The target was the head-to-tail stopper from Appavirus.

Target sequence: MSDFADIFDDWLTQSVTLRSLLGMTADGPKHADPVPVEDVAVEHARRLVRDSDGREVVSETTLYVPDGKPPFRPGDEVRIGDALATVIRVADFEPFGLFGHKVVNLT

Starting minibinder sequence: SEERDAIELISIYKDIVEEEVKEKEEGEEPAEYEYSSAEIAFILTLIFKRFPKNSEIKSRIIEILELIIKAKPELEKAANSIIKKVKSN

Predicted structure:
Amino acid sequence: MSDFADIFDDWLTQSVTLRSLLGMTADGPKHADPVPVEDVAVEHARRLVRDSDGREVVSETTLYVPDGKPPFRPGDEVRIGDALATVIRVADFEPFGLFGHKVVNLT
Amino acid sequence: SEERDAIELISIYKDIVEEEVKEKEEGEEPAEYEYSSAEIAFILTLIFKRFPKNSEIKSRIIEILELIIKAKPELEKAANSIIKKVKSN
């Protein structure tokens, strides 16, 4: 494993596991089988964001996801190492129309 | 051009990081709602992937990473390894 990949995995380019929300059941949310998503950056930073219902929610963790990865949607489950989180919101960010990525806020 | 746009974006991020360095050196509390060094470094990797052979872009990326070390010394090992990779490409 290259030094570049190791350093980015510690700081900017990590692998997370995504389980897409399939729906709500009597037993609560139902999620799909886990899918690895590589080359994401993980930032542990508290931010106030609005969820899909317009409520203000504190996001504890932010993912930066390059284009071409599986879509993240509100209610999806994300595993980062041993921690589980739920997607609060996803925003597209494309500075100068060129360096597009998703900003994913997690609980 | 896309390369000019990338250079302009790098310049904007450099100004942000320079302000963080100034705030740290003056003992001021950093603003929590500004762009983070993590997002800046992530976008720099996207720029490098898009223009891996552009010498001016590579030089500017190295410059910002050195400023990030000043702002957040705990990132020195990570930033220097990225700098080495950029220089070797």

All structures and binding effects described here were predicted by computation, and none was measured in an experiment.

The first mutant changed the binder from A to L at position 38, E to V at 39 and L to E at 46, all in helix 2. A38 had rested against target E43, E39 had touched target Y64 and hydrogen-bonded to H101, and L46 had leaned on target F99. Predicted binding dropped sharply, so the starting design remained the current lead. No reliable bound arrangement emerged. Losing a hydrogen bond and putting a charge beside a phenyl ring could both have hurt, but their effects could not be separated.

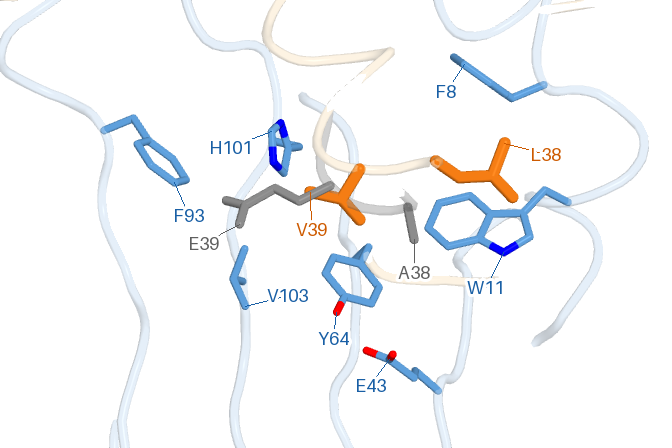
E to V at 39 and A to L at 38, with old side chains gray, new ones orange and target residues, including E43, Y64 and H101, blue. Dashes in these pictures mark polar contacts in a single prediction; the text counts only contacts that most of the models share.

Next came A to I at position 41 in helix 2, where the alanine had touched target W11 and L12. The modelled interface was plausibly more stable, and this mutant became the current lead. A larger nonpolar side chain seems reasonable beside those residues, but I41 made no consistent target contact in this model, so the contacts did not explain the gain.

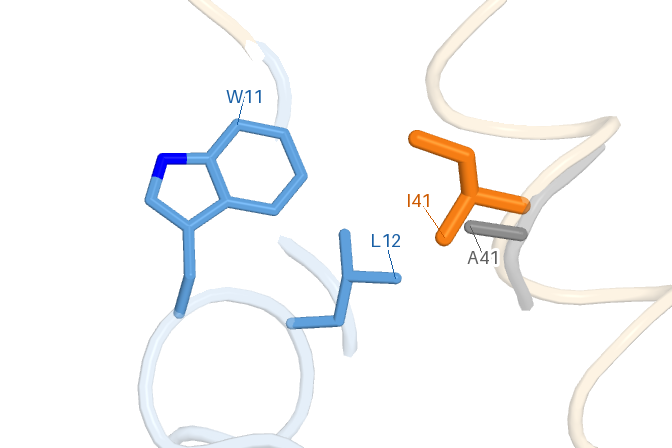
A to I at 41, beside target W11 and L12.

Three substitutions followed: I to Q at position 10 in helix 1, Y to R at loop position 33 and E to Q at 39. Only E39 had consistently engaged the target, at Y64 and H101. The set produced tighter predicted binding and was carried forward. Q39 kept the contact with target Y64 and the hydrogen bond to H101, while Q10 and R33 stayed off the interface. That bond apparently needed no negative charge, although the gain could not be assigned to glutamine 39 alone.

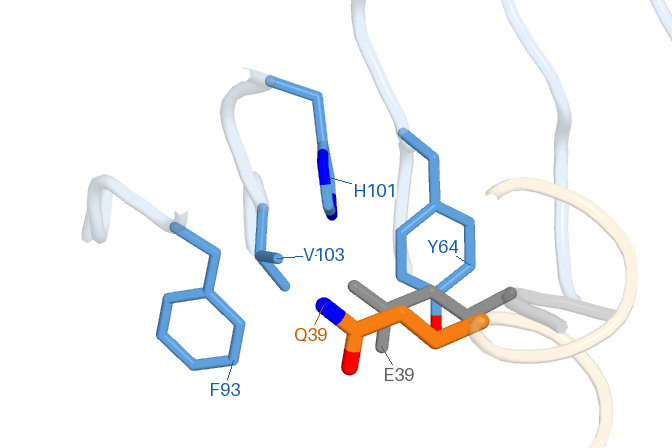
E to Q at 39, with target Y64, F93, H101 and V103.

Another mutant combined F to P at position 42, L to Q at 46 and K to R at 49 in helix 2 with I to M at 82 in helix 4. F42 had nestled among target L12, A41, Y64, P66 and H101. L46 had touched target F99, K49 had met F4, and I82 had grazed F8. Expected affinity was much lower, and the mutant was dropped. The binder shifted, leaving P42 against target W11 and H101, R49 on F4 and M82 on I7, while helix 1 lost several contacts. Q46 touched target F99 and hydrogen-bonded to its backbone, but this probably could not offset trading a large aromatic ring for a helix-disrupting proline.

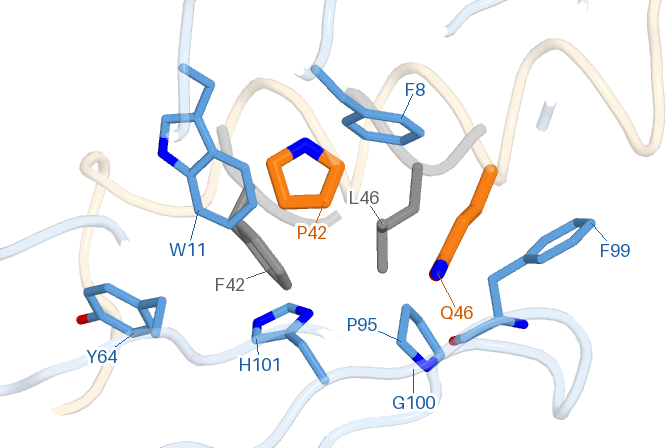
F to P at 42 and L to Q at 46, with target residues including W11, Y64, F99 and H101.

The next set was E to R at position 2 and A to V at 6 in helix 1, S to R at loop position 36, and F to I at 48 in helix 2. On the target, E2 had touched L98, A6 had touched F99, S36 had hydrogen-bonded to E43 and Y64, and F48 had covered I7 and F8. The prediction placed this mutant far below the current lead, with no dependable docking. Arginine at 36 might have been crowded or repelled by target R47, though any of the substitutions could have contributed.

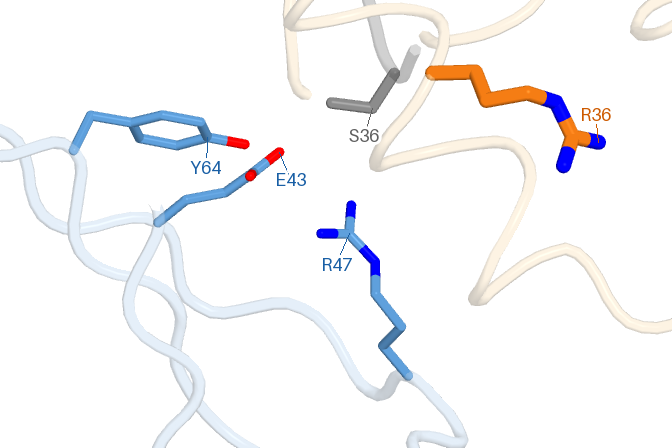
S to R at 36, near target E43, R47 and Y64.

F to M at position 48 was then tried with F to Y at loop position 51 and K to N at 85 in helix 4. F48 had lain against target I7 and F8, and F51 had brushed F99. K85 had touched target I7, hydrogen-bonded to the D6 backbone and formed a salt bridge with D9. Computed binding fell, and the lead was unchanged. M48 reached only target F8, Y51 skimmed L98 and F99, and N85 retained only I7. The short, neutral asparagine could not replace lysine's salt bridge, a plausible cost despite a new hydrogen bond from binder S81 to the target I7 backbone.

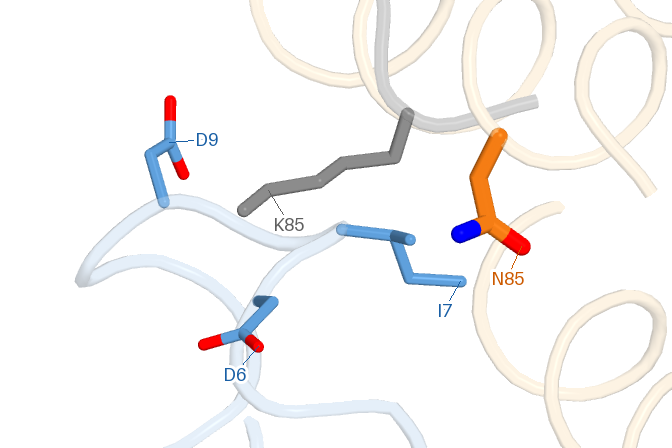
K to N at 85, with target D6, I7 and D9.

The following mutant carried A to L at position 6 and I to V at 12 in helix 1, plus T to V at 45 in helix 2. A6 had contacted target F99, I12 had just reached F96, and T45 had sat against F8 and L12. The interface was predicted to be far less stable, so none was kept. L6 still met target F99, but V12 had no consistent contact and V45 kept only F8. Binder L9 also lost target F99, perhaps displaced by the bulkier L6, and binder K85 lost its hydrogen bond.

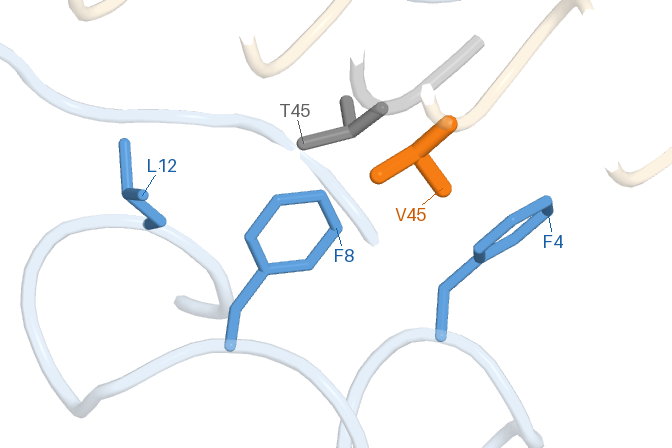
T to V at 45, with target F4, F8 and L12.

In helix 2, Q to V at position 39 was combined with F to Y at 42 and L to E at 46. Q39 had supplied the hydrogen bond to target H101, F42 had filled the site around target Y64 and P66, and L46 had covered target F99. The result was much weaker predicted binding, and the mutant was discarded. No trustworthy complex was obtained. V39 and E46 had also appeared in the first mutant, which cast suspicion on them and left the effect of tyrosine's extra hydroxyl unresolved.

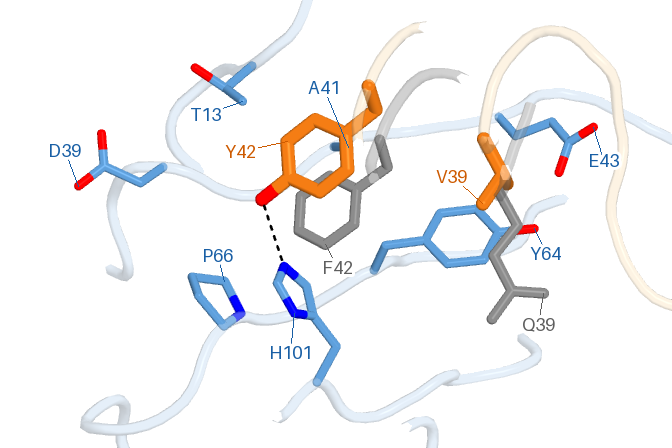
F to Y at 42 and Q to V at 39, with target residues including A41, Y64, P66 and H101.

Then came Y to L at position 13 in helix 1, with three loop substitutions: E to L at 28, E to P at 34 and S to D at 36. Y13 had grazed target P95, E28 had no regular partner, E34 had grazed target F93, and S36 had hydrogen-bonded to target E43 and Y64. Predicted affinity was higher, making this the current lead. D36 formed a salt bridge with target R47, P34 still brushed F93, and neither leucine held a target contact. Nearby, binder A38, Q39 and F42 picked up target Y64, V103 and V65, respectively. The new charge pair was an attractive explanation, but it was never tested alone.

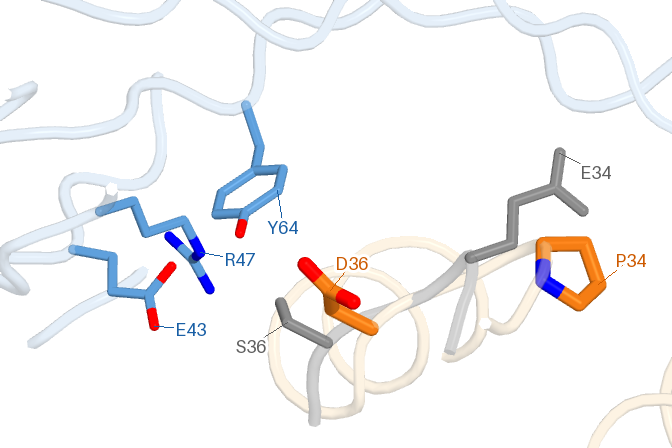
S to D at 36 and E to P at 34, with target E43, R47 and Y64.

K to F at position 77 replaced a helix 4 residue that had no lasting contact with the target. The computation put it about level with the current lead, and it was not retained. F77 reached target F4 and F8, but binder K49 lost F4, and binder T45 and I82 lost F8. The new ring seemed to exchange one set of contacts for another.

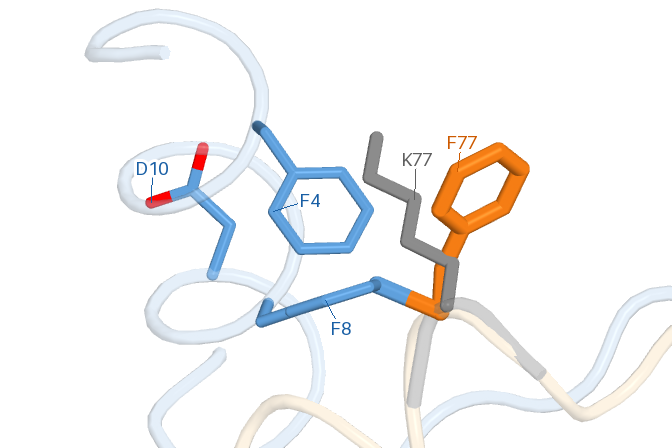
K to F at 77, with target F4, F8 and D10.

Another mutant joined L to M at position 9 in helix 1 with A to D at 38 and F to H at 48. L9 had sat among target P95, F96 and F99, A38 against target E43 and Y64, and F48 against target I7 and F8. Modelled binding dropped steeply, and the lead stood. The binder could not be placed with confidence. Aspartate may have been repelled by target E43, and histidine was probably a poorer partner for a nonpolar patch, but neither effect was isolated.

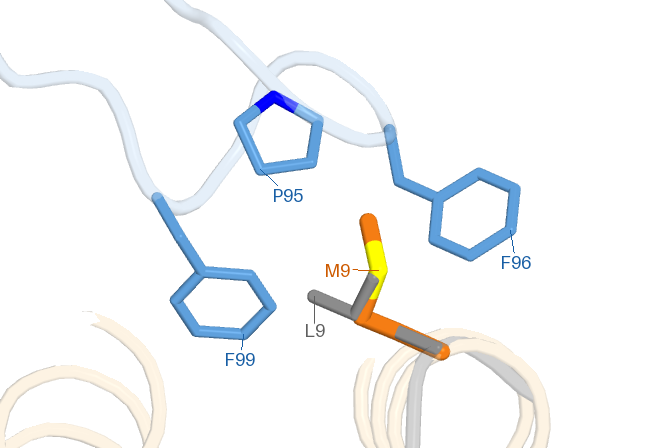
L to M at 9, overlaid on the earlier design's pose, with target P95, F96 and F99.

K to L at position 49 altered a side chain that had rested on target F4. The predicted interface was about as stable as before, so lysine stayed. L49 touched the same ring, suggesting that lysine's hydrocarbon stretch already served this contact and that its charge mattered little.

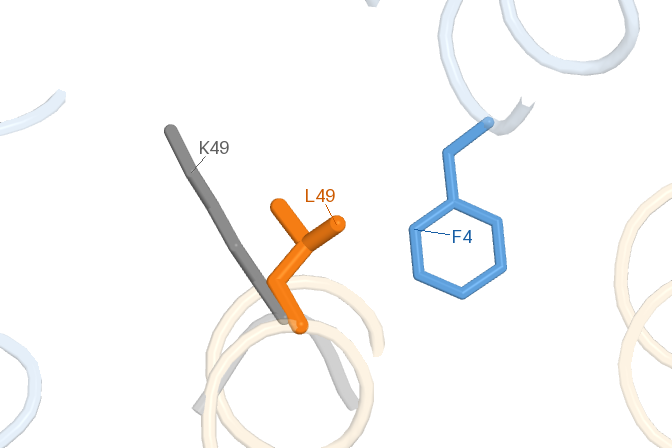
K to L at 49, beside target F4.

I to V at position 47 in helix 2 came with A to N at 78 and I to V at 82 in helix 4. I47 had contacted target F99, A78 target W11, and I82 target F8 and L12. Together they gave tighter computed binding, and all three entered the current lead. V47 and N78 kept their predecessors' partners, while V82 only brushed target L12. Binder F42 lost target V65 and binder T45 lost F8, so the contacts offered no clear reason for the improvement.

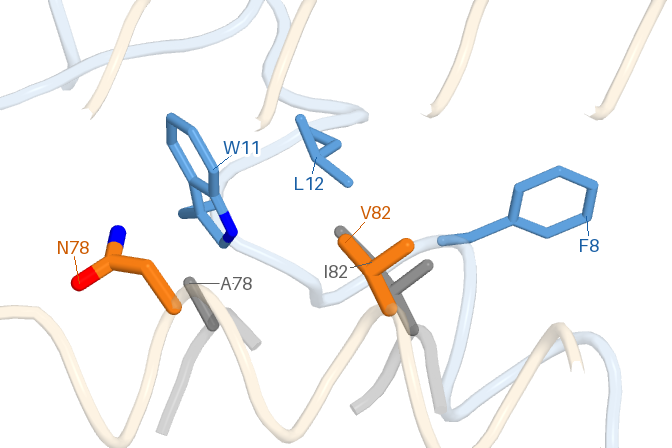
A to N at 78 and I to V at 82, with target F8, W11 and L12.

N to V at position 78 then replaced the asparagine lying against target W11. Expected affinity was lower, and N78 was kept. V78 touched both target W11 and L12, but binder I41 lost the contact it had by then made with W11. The branched valine may have disturbed that packing or suited the helix poorly; being more hydrophobic was evidently not enough.

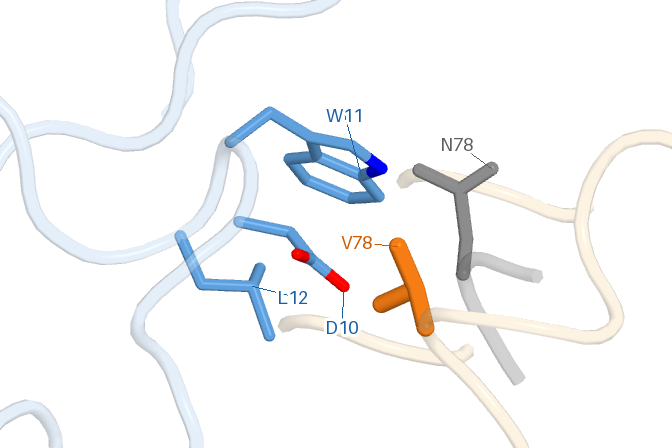
N to V at 78, with target D10, W11 and L12.

L to H at position 9 changed the residue tucked among target P95, F96 and F99. The prediction ranked it below the current lead. H9 held only target F96, and binder E2, D5 and A6 lost their contacts along the same target loop. Binder L13, Y35 and I43 gained contacts with target F96 or P95, apparently without making up the difference. A polar ring probably fitted this nonpolar cluster less well than leucine.

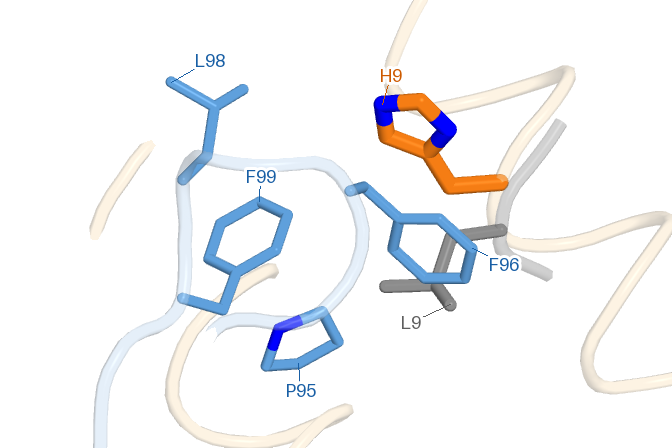
L to H at 9, with target P95, F96, L98 and F99.

A to L at position 38 was next combined with two reversions, Q to E at 39 and V to I at 47. A38 had touched target E43 and Y64, Q39 had met target Y64, F93 and V103 while hydrogen-bonding to H101, and V47 had touched target F99. Predicted binding fell a long way, and the set was rejected. L38 added target W11, E39 kept the hydrogen bond but lost F93 and V103, and I47 stayed on F99. Binder D5 lost target F96, and binder L46 lost H101. Extra bulk at 38 and a restored negative charge near target E43 were both plausible causes.

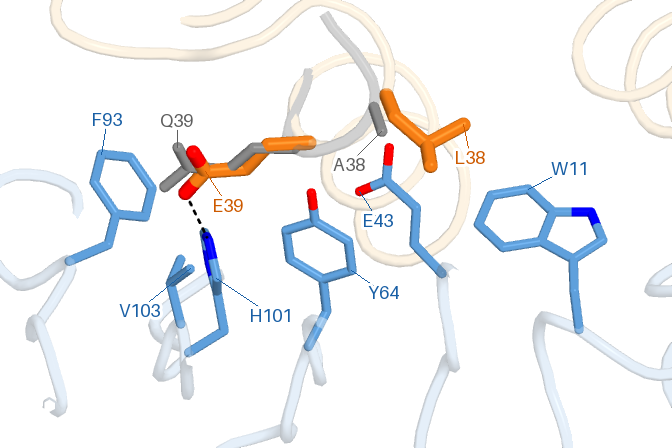
Q to E at 39 and A to L at 38, with target residues including W11, E43, Y64 and H101.

F to N at position 42, on its own, replaced the ring seated among target A41, Y64, P66 and H101. The modelled interface was much less stable, so phenylalanine remained. No convincing binding geometry was found. A small polar amide presumably could not fill the site, which agreed with the poor predictions for both earlier mutants that had changed F42.

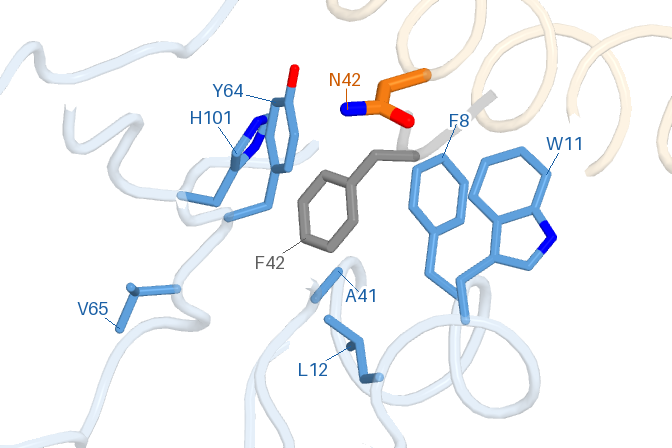
F to N at 42, with target residues including A41, Y64, V65 and H101.

I to Y at position 12 changed a helix 1 residue that by now rested on target F96. This produced essentially unaltered predicted binding, and isoleucine was kept. Y12 still touched target F96, while binder I43 gained target P95 and binder D5 lost F96. The larger ring appeared to offer no net advantage.

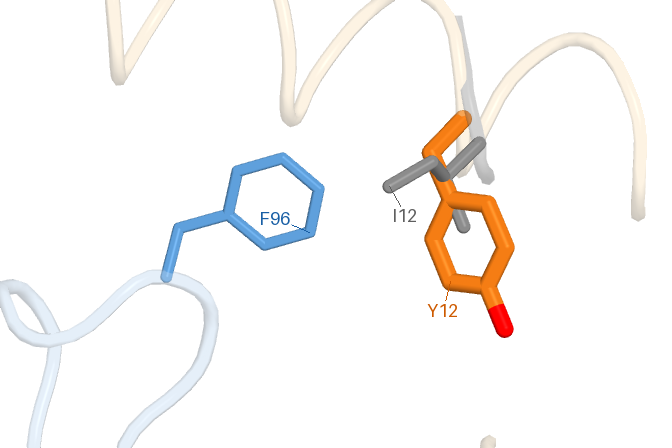
I to Y at 12, beside target F96.

The best design overall was the lead established by the substitutions at 47, 78 and 82, and it was predicted to bind far better than the start. It carried I to Q at position 10, Y to L at 13, E to L at 28, Y to R at 33, E to P at 34, S to D at 36, E to Q at 39, A to I at 41, I to V at 47, A to N at 78 and I to V at 82.

Final sequence: SEERDAIELQSILKDIVEEEVKEKEEGLEPAERPYDSAQIIFILTLVFKRFPKNSEIKSRIIEILELIIKAKPELEKNANSVIKKVKSN

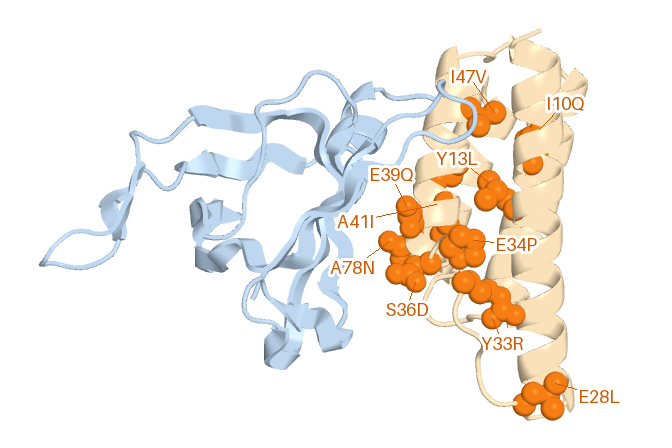
The whole final complex, with the target pale blue, the binder pale orange and side chains that differ from the start as orange spheres.

For this target, the predictions favored a binder anchored by helix 2, with phenylalanine at 42 against target A41, Y64, P66 and H101, and supported by leucine at 9 against target P95, F96 and F99. Single substitutions backed both choices. Evidence from combined substitutions was less direct, but favored a small residue at 38, a neutral hydrogen-bonding glutamine at 39 for target H101, and aspartate at 36 facing target R47. Around target F99, the preferred binder residues were a small A6 and nonpolar L46 and V47. Target W11 was met by binder I41 and N78, with asparagine preferred to valine at 78, and the best design also retained T45, F48 and K85.

The predictions argued against replacing F42 or putting histidine at 9. More tentatively, they disfavored polar or charged residues at 46, bulk or negative charge at 38, valine at 39 and larger residues at 6. Tyrosine at 12, leucine at 49 and phenylalanine at 77 each touched an aromatic target residue, yet brought no predicted gain.